Q: What surface does the binder cover on this target, a thioredoxin domain-containing protein from Halobacteria?

The target sequence: MPLTTMEPNPVWSEGAYEDTVDVLAEHRDELVYKVWGGDWCKDCRSQLPDFGAALDAAEVPEENVVHHETEKEDDGSKTGPGVEEYGIEYIPTVVVERDGEEIARFVEDADVPIAVSLAEEIQAALD

The starting minibinder, 64 residues long: DSYRERLFREYVEELREKFPNFSQEFYEKIVRYLFENFDDPEDLEKYFYRYIKWLKYYYGEELR

Predicted complex (target, then binder):
């Protein structure tokens, strides 16, 4: 089930992330983005729409973006597809894979947008 | 119209002061989007300033 928070932010500024979009576009057919989030999560609502807009601008194929709905248990732990396998403790978390191998990860928040953080890691990993 | 309307105008003005080279409509779109997604003033403040930090990182100089 697609995450509503991954619907592109309608206020996207095309000039805001141009260099980031170029990095994502260069590898659009090669990388898979696995996204753990939840529409109940404020950090997801504040960050994932901008990430969705960046992926859309880079024309990343929808089949290369995997959405994992994550639920919160009574004890605060997270559950959902792949949570144990990938060690997901905080959301949003985005894992970037190339040929099934993880090459980059964004966890919860940072001083820069998700797309920016990942593009820098992708560039470093694939140079 | 009350507290939220004043807060809306305050955030729009702050964007215009910090990033003066965009249109008034752009600033209003940003703040309207935040107000549509968050009701709590503490959430609005947190996420508004996160967006300002993001704009500064990439396009503060190019936004002129």
């Amino acid at each position: 089930m697609p995450l509503t928070t991954m619907e592109p932010n309608p206020v996207w500024s095309e000039g805001a992330y141009e260099d980031t979009v170029d990095v994502l576009a260069e590898h659009r057919d090669e990388l898979v983005y696995k996204v753990w989030g939840g529409d109940w999560c404020k950090d997801c609502r504040s960050q994932l729409p901008d990430f969705g807009a960046a992926l859309d601008a880079a024309e990343v194929p929808e089949e290369n973006v995997v959405h994992h709905e994550t639920e919160k248990e009574d004890d605060g732990s997270k559950t959902g597809p792949g949570v144990e396998e990938y060690g997901i403790e905080y959301i949003p978390t985005v894992v970037v894979e190339r040929d099934g191998e993880e090459i980059a990860r964004f966890v919860e928040d940072a001083d820069v947008p998700i797309a920016v953080s990942l593009a820098e890691e992708i560039q470093a990993a694939l140079d | 119209d009350s507290y939220r309307e004043r807060l809306f105008r305050e955030y729009v003005e702050e964007l215009r002061e910090k990033f003066p080279n965009f249109s008034q409509e752009f600033y209003e779109k940003i703040v309207r989007y935040l107000f549509e997604n968050f009701d709590d003033p503490e959430d609005l403040e947190k996420y508004f300033y996160r967006y300002i930090k993001w704009l500064k990182y990439y396009y503060g100089e190019e936004l002129r």

A: It covers the target's helical stretch from Lys42 to Asp50, a patch from Asn9 to Tyr17, and a loop from Asp109 to Pro113, mostly through its own third helix. The surface mixes acidic side chains with nonpolar ones. All structures and outcomes here are computed, and no binder has been made or tested.

Q: The first step is W54M. Is its predicted effect on affinity enhancing, neutral or detrimental?

A: Neutral. The binder's Trp54, in helix 3, lies against target Gln47, Asp50, Val112 and Pro113. Methionine keeps only Asp50, and some neighboring polar contacts disappear, so the contacts do not explain the tie. The starting design remains the reference, meaning the best so far, on which each step builds.

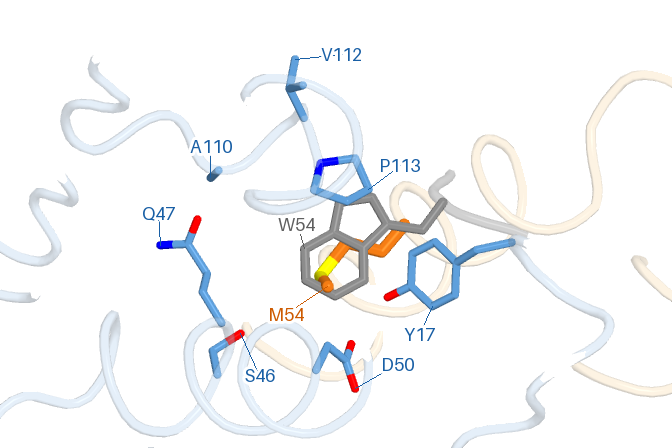
W54M near target Gln47, Asp50, Val112 and Pro113, with the old side chain gray, the new one orange and target residues blue. These views use one predicted model apiece and draw its polar contacts as dashes; a bond that most other predictions lack is treated as absent in the text.

Q: With N37L, is predicted binding increased, decreased or unchanged?

A: Increased. The binder's Asn37, in helix 2, only grazes target Arg45, whereas leucine rests against it and adds a backbone hydrogen bond. A nonpolar side chain may suit the carbon stem of arginine, though hydrogen bonds also shift elsewhere. N37L joins the reference.

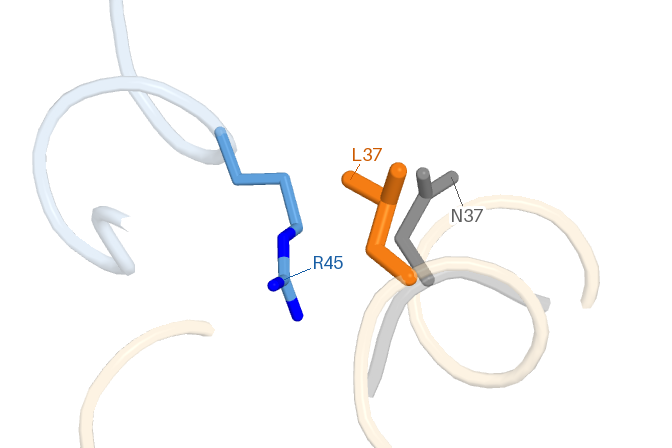
N37L beside target Arg45.

Q: Compared with the reference, does I30R/Y57T/Y58L improve modelled binding?

A: Yes, greatly. The binder's Ile30 has no lasting contact, while arginine hydrogen-bonds to target Ser13 and the Val11 backbone. In helix 3, Thr57 keeps only target Val112 from tyrosine's broad footprint, and Leu58 meets target Ala16 and Tyr17 but gives up tyrosine's hydrogen bonds. This step alone cannot apportion the credit, and all three replacements carry forward.

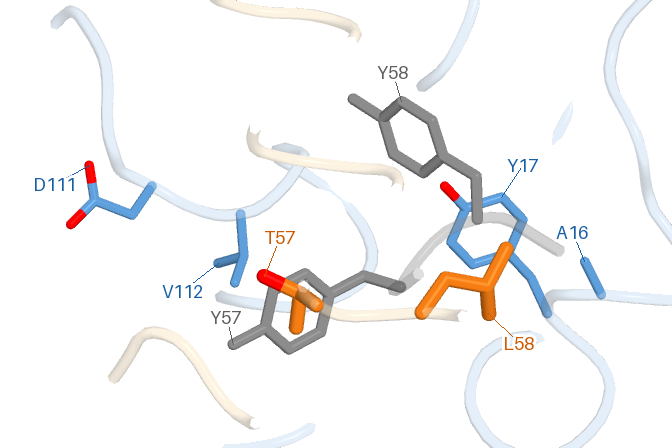
Y57T/Y58L near target Ala16, Tyr17, Asp111 and Val112, with the old binder laid onto the new pose.

Q: How would you classify the predicted effect of N21K on affinity?

A: Enhancing. Neither residue at this binder loop position holds a target contact, so the effect is presumably indirect. The binder's Arg30 leaves target Val11 and Ser13 for a salt bridge with Asp50, while binder Phe22 and Phe26 settle against target Ala16 and Ser13, respectively. N21K is kept.

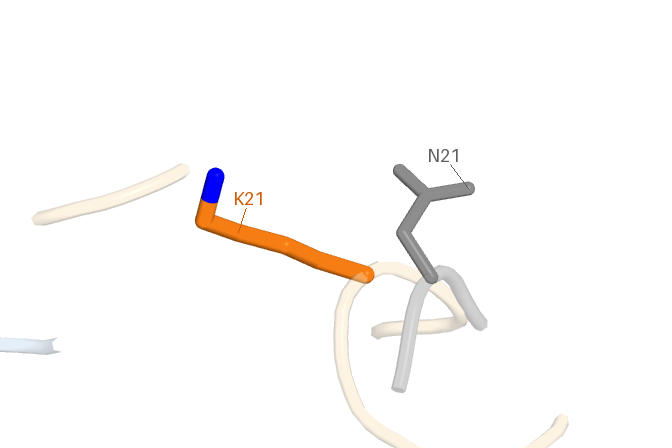
N21K, with the old binder laid onto the new pose and no target residue close enough to draw.

Q: Does W54T raise predicted binding, lower it or leave it alone?

A: It lowers it sharply. In this reference, binder Trp54 spans target Gln47, Asp111, Val112 and Pro113 and hydrogen-bonds to the Ala110 backbone. Threonine reaches only Pro113. It is probably too short for a space where the longer methionine is tolerated in the starting design. Tryptophan stays.

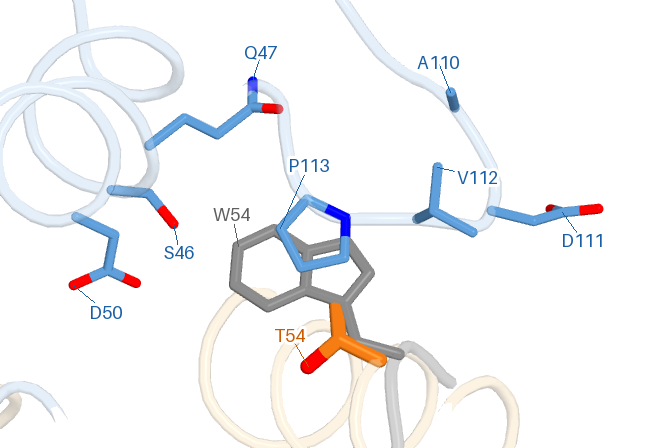
W54T among target Gln47 and Ala110 through Pro113.

Q: Is F26L/R30E/T57I expected to bind better than the reference?

A: No, far worse. Binder Leu26 still meets target Ser13, but Glu30 loses the bridge to target Asp50, and Ile57 loses threonine's hydrogen bond to the target's Asp111 backbone. Putting a negative charge near an aspartate is a plausible cost, although the replacements are not separated here. None is kept.

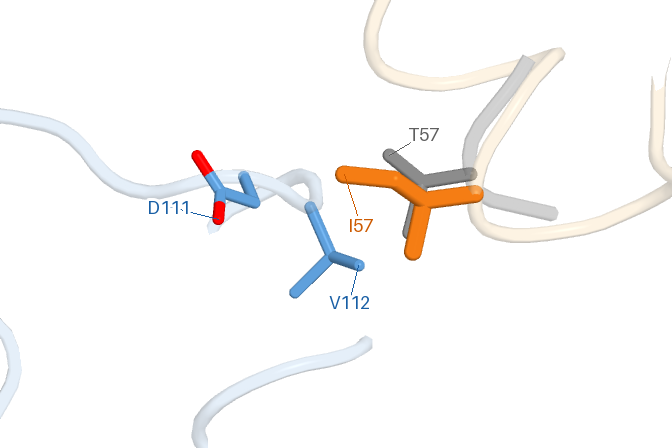
T57I beside target Asp111 and Val112.

Q: Is F22Y/R30Q/W54A enhancing, neutral or detrimental for computed affinity?

A: Strongly detrimental. Binder Tyr22 scarcely reaches target Ala16, Gln30 exchanges the bridge to target Asp50 for a hydrogen bond to the Val11 backbone, and Ala54 retains only target Pro113. Any of these losses could contribute, and the reference stands.

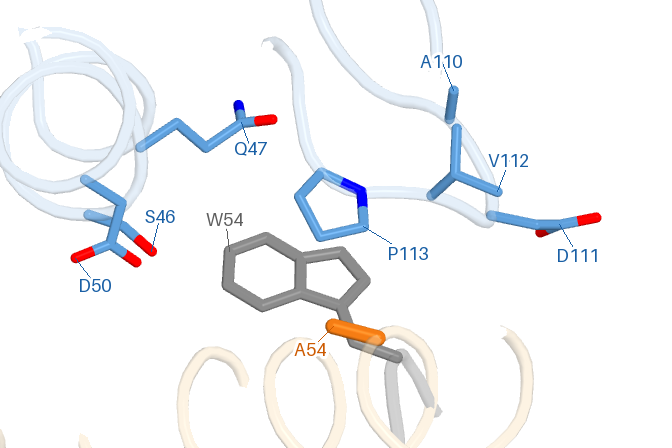
W54A among target Gln47 and Ala110 through Pro113.

Q: Which way does predicted binding move with R30I alone, if at all?

A: Far down. Restoring the binder's original isoleucine removes the salt bridge with target Asp50 and leaves a glancing contact with Val11. Binder Leu37 also loses its packing against target Arg45. This step isolates position 30 and suggests that the charge pair matters, so Arg30 stays.

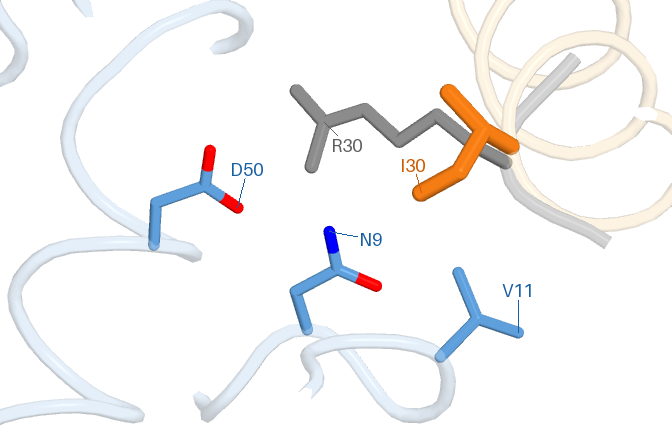
R30I near target Asn9, Val11 and Asp50.

Q: Does R30K improve on the reference in the predictions?

A: No, binding declines. Lysine keeps the positive charge but only brushes target Asn9 and Asp50, forming no salt bridge. Arginine's longer reach and broad charged tip appear to be needed, and it is retained.

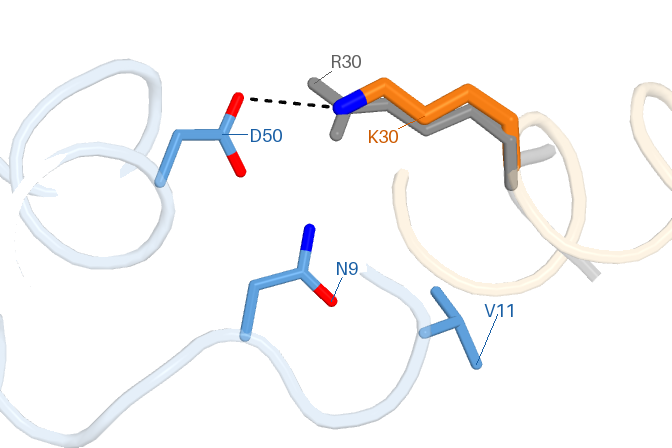
R30K near target Asn9, Val11 and Asp50.

Q: What class of effect is L37I predicted to have on affinity?

A: Neutral. Isoleucine merely skims target Arg45 and Ser46, without leucine's backbone hydrogen bond, and binder Lys46 loses its bridge to target Asp43. The tie suggests that leucine's exact contacts are dispensable and that either nonpolar side chain serves. The reference keeps Leu37.

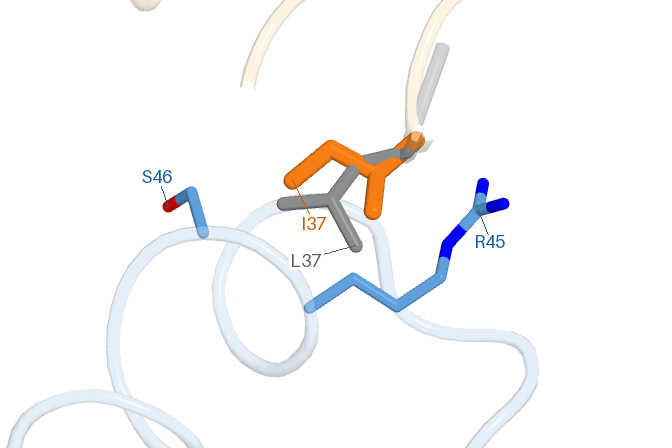
L37I beside target Arg45 and Ser46.

Q: Is modelled binding increased, decreased or unchanged by Y33L?

A: Greatly decreased. The binder's Tyr33, in helix 2, lies across target Asn9, Pro10 and Val11. Leucine keeps Pro10 and Val11 but misses Asn9, and binder Leu37 loses its packing with target Arg45. A broad ring probably covers this loop better, so the replacement is dropped.

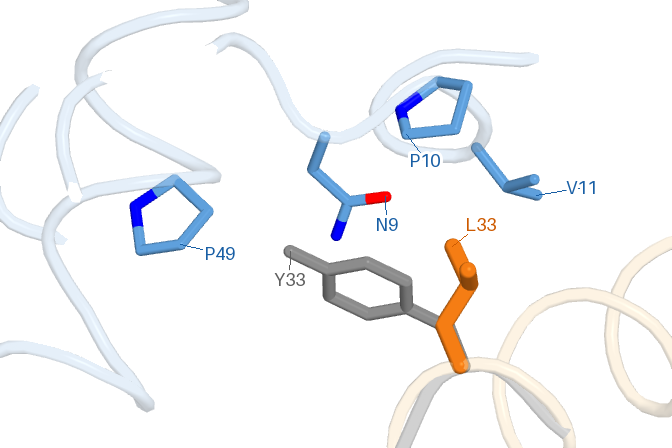
Y33L near target Asn9, Pro10, Val11 and Pro49.

Q: Against the reference, is R50Y predicted to bind more tightly?

A: No, more weakly. The binder's Arg50, in helix 3, forms salt bridges with target Asp43 and Asp109 and a hydrogen bond with Ser46. Tyrosine hydrogen-bonds to target Asp43 and touches Gln47 and Asp109, but lacks the positive charge that these acids seem to favor. Arg50 remains.

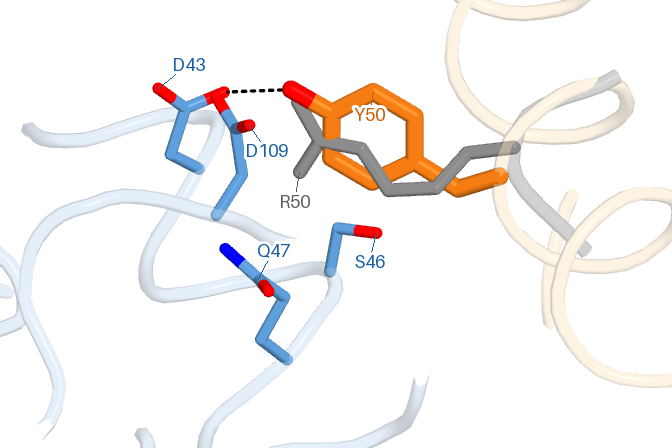
R50Y among target Asp43, Ser46, Gln47 and Asp109.

Q: How do the predictions classify the effect of F22M/W54R/T57Y on affinity?

A: As highly detrimental. Binder Met22 lets go of target Ala16. Arg54 stays against the target loop but hydrogen-bonds to Ser46 in place of the Ala110 backbone, and Tyr57 trades target Asp111 for Val116 and Glu120. Binder Arg30 also loses its salt bridge. No single replacement can be blamed, and all are set aside.

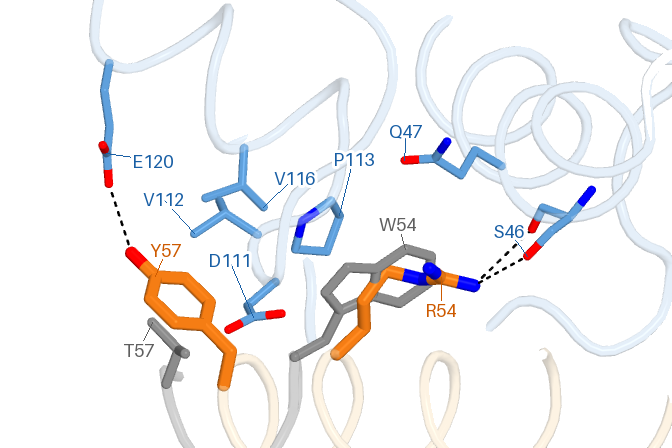
W54R/T57Y near target Ser46, Asp111, Val112, Pro113, Val116 and Glu120.

Q: With Y33N, does expected binding rise, fall or hold?

A: It falls. Asparagine hydrogen-bonds to target Asn9 and still touches Val11, but leaves Pro10. The new polar contact apparently does not make up for the ring's coverage, so the binder keeps Tyr33.

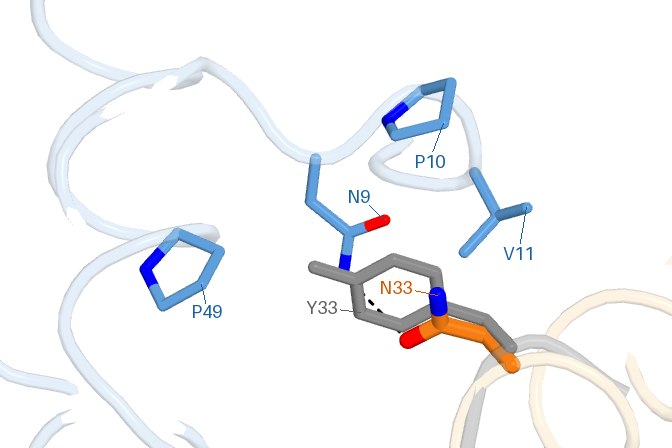
Y33N near target Asn9, Pro10, Val11 and Pro49.

Q: Does the T57R version have better computed binding than the reference?

A: No, it is worse. Binder Thr57 touches target Asp111 and Val112 and hydrogen-bonds to the Asp111 backbone. Arginine keeps only Val112 and forms no salt bridge despite the nearby acid. A small hydroxyl-bearing side chain may fit this backbone better, and threonine stays.

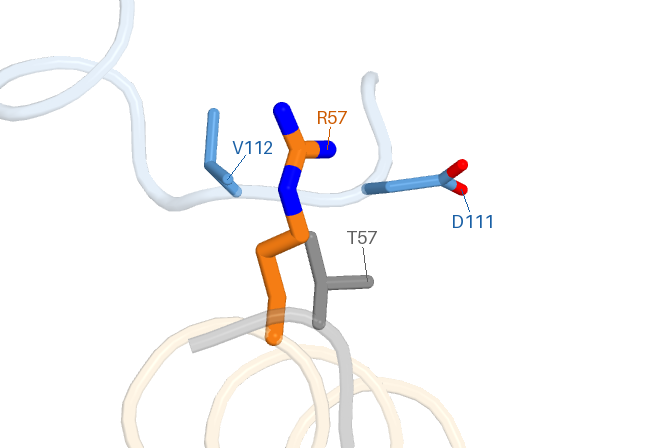
T57R beside target Asp111 and Val112.

Q: For modelled affinity, is K29R/R30I/W54Y enhancing, neutral or detrimental?

A: Severely detrimental. Binder Arg29 loosens the contact with target Val11, and Ile30 touches that valine but forfeits the Asp50 bridge. Binder Tyr54 covers target Asp111 through Pro113 while losing Gln47 and the Ala110 hydrogen bond. Since R30I alone is very costly, this says little about the other replacements. The reference is unchanged.

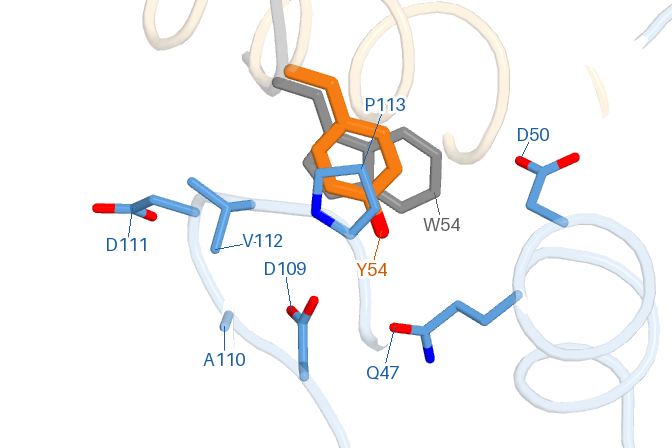
W54Y among target Gln47, Asp50 and Asp109 through Pro113.

Q: Does Y33I increase predicted binding, decrease it or leave it unchanged?

A: It decreases it, so Tyr33 stays. Like leucine, isoleucine meets target Pro10 and Val11 but misses Asn9, and new contacts from binder Phe22 and Phe26 do not compensate. The ring again seems the better fit, though the contacts do not clearly explain why leucine fares worse than isoleucine.

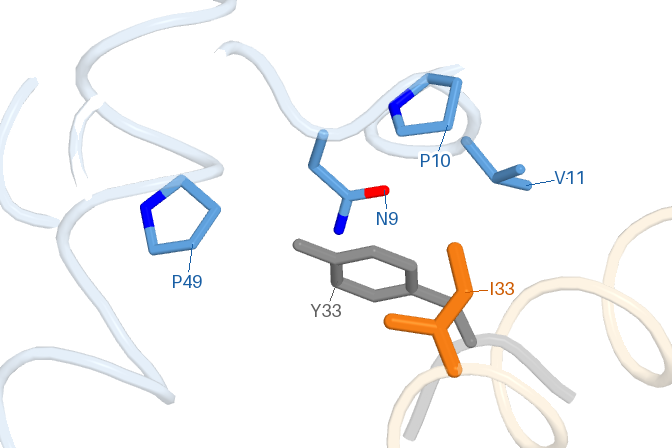
Y33I near target Asn9, Pro10, Val11 and Pro49.

Q: Which design comes out best overall?

A: The one carrying N21K/I30R/N37L/Y57T/Y58L. It is predicted to bind far better than the start, and its interface is modelled with confidence.

Its sequence: DSYRERLFREYVEELREKFPKFSQEFYEKRVRYLFELFDDPEDLEKYFYRYIKWLKTLYGEELR

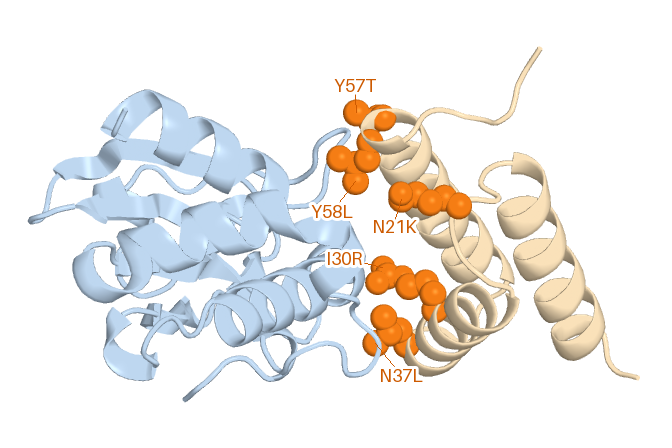
The whole final complex, with the target pale blue, the binder pale orange and side chains that differ from the start as orange spheres.

Q: What does this target want from a binder?

A: The predictions favor arginines that reach its acids: binder Arg30 for target Asp50, and binder Arg50 for target Asp43 and Asp109. They also favor broad rings on its loops, with binder Tyr33 over target Asn9 to Val11 and binder Trp54 against target Ala110 to Pro113. In support, they favor leucine or isoleucine at binder position 37, threonine over arginine at 57, and Lys21, whose benefit appears indirect.

They disfavor isoleucine or even lysine at binder position 30, tyrosine at 50, smaller side chains at 33 and threonine at 54, where methionine is tolerated in the starting design. A complementary charge seems to help most when the side chain can actually form the salt bridge.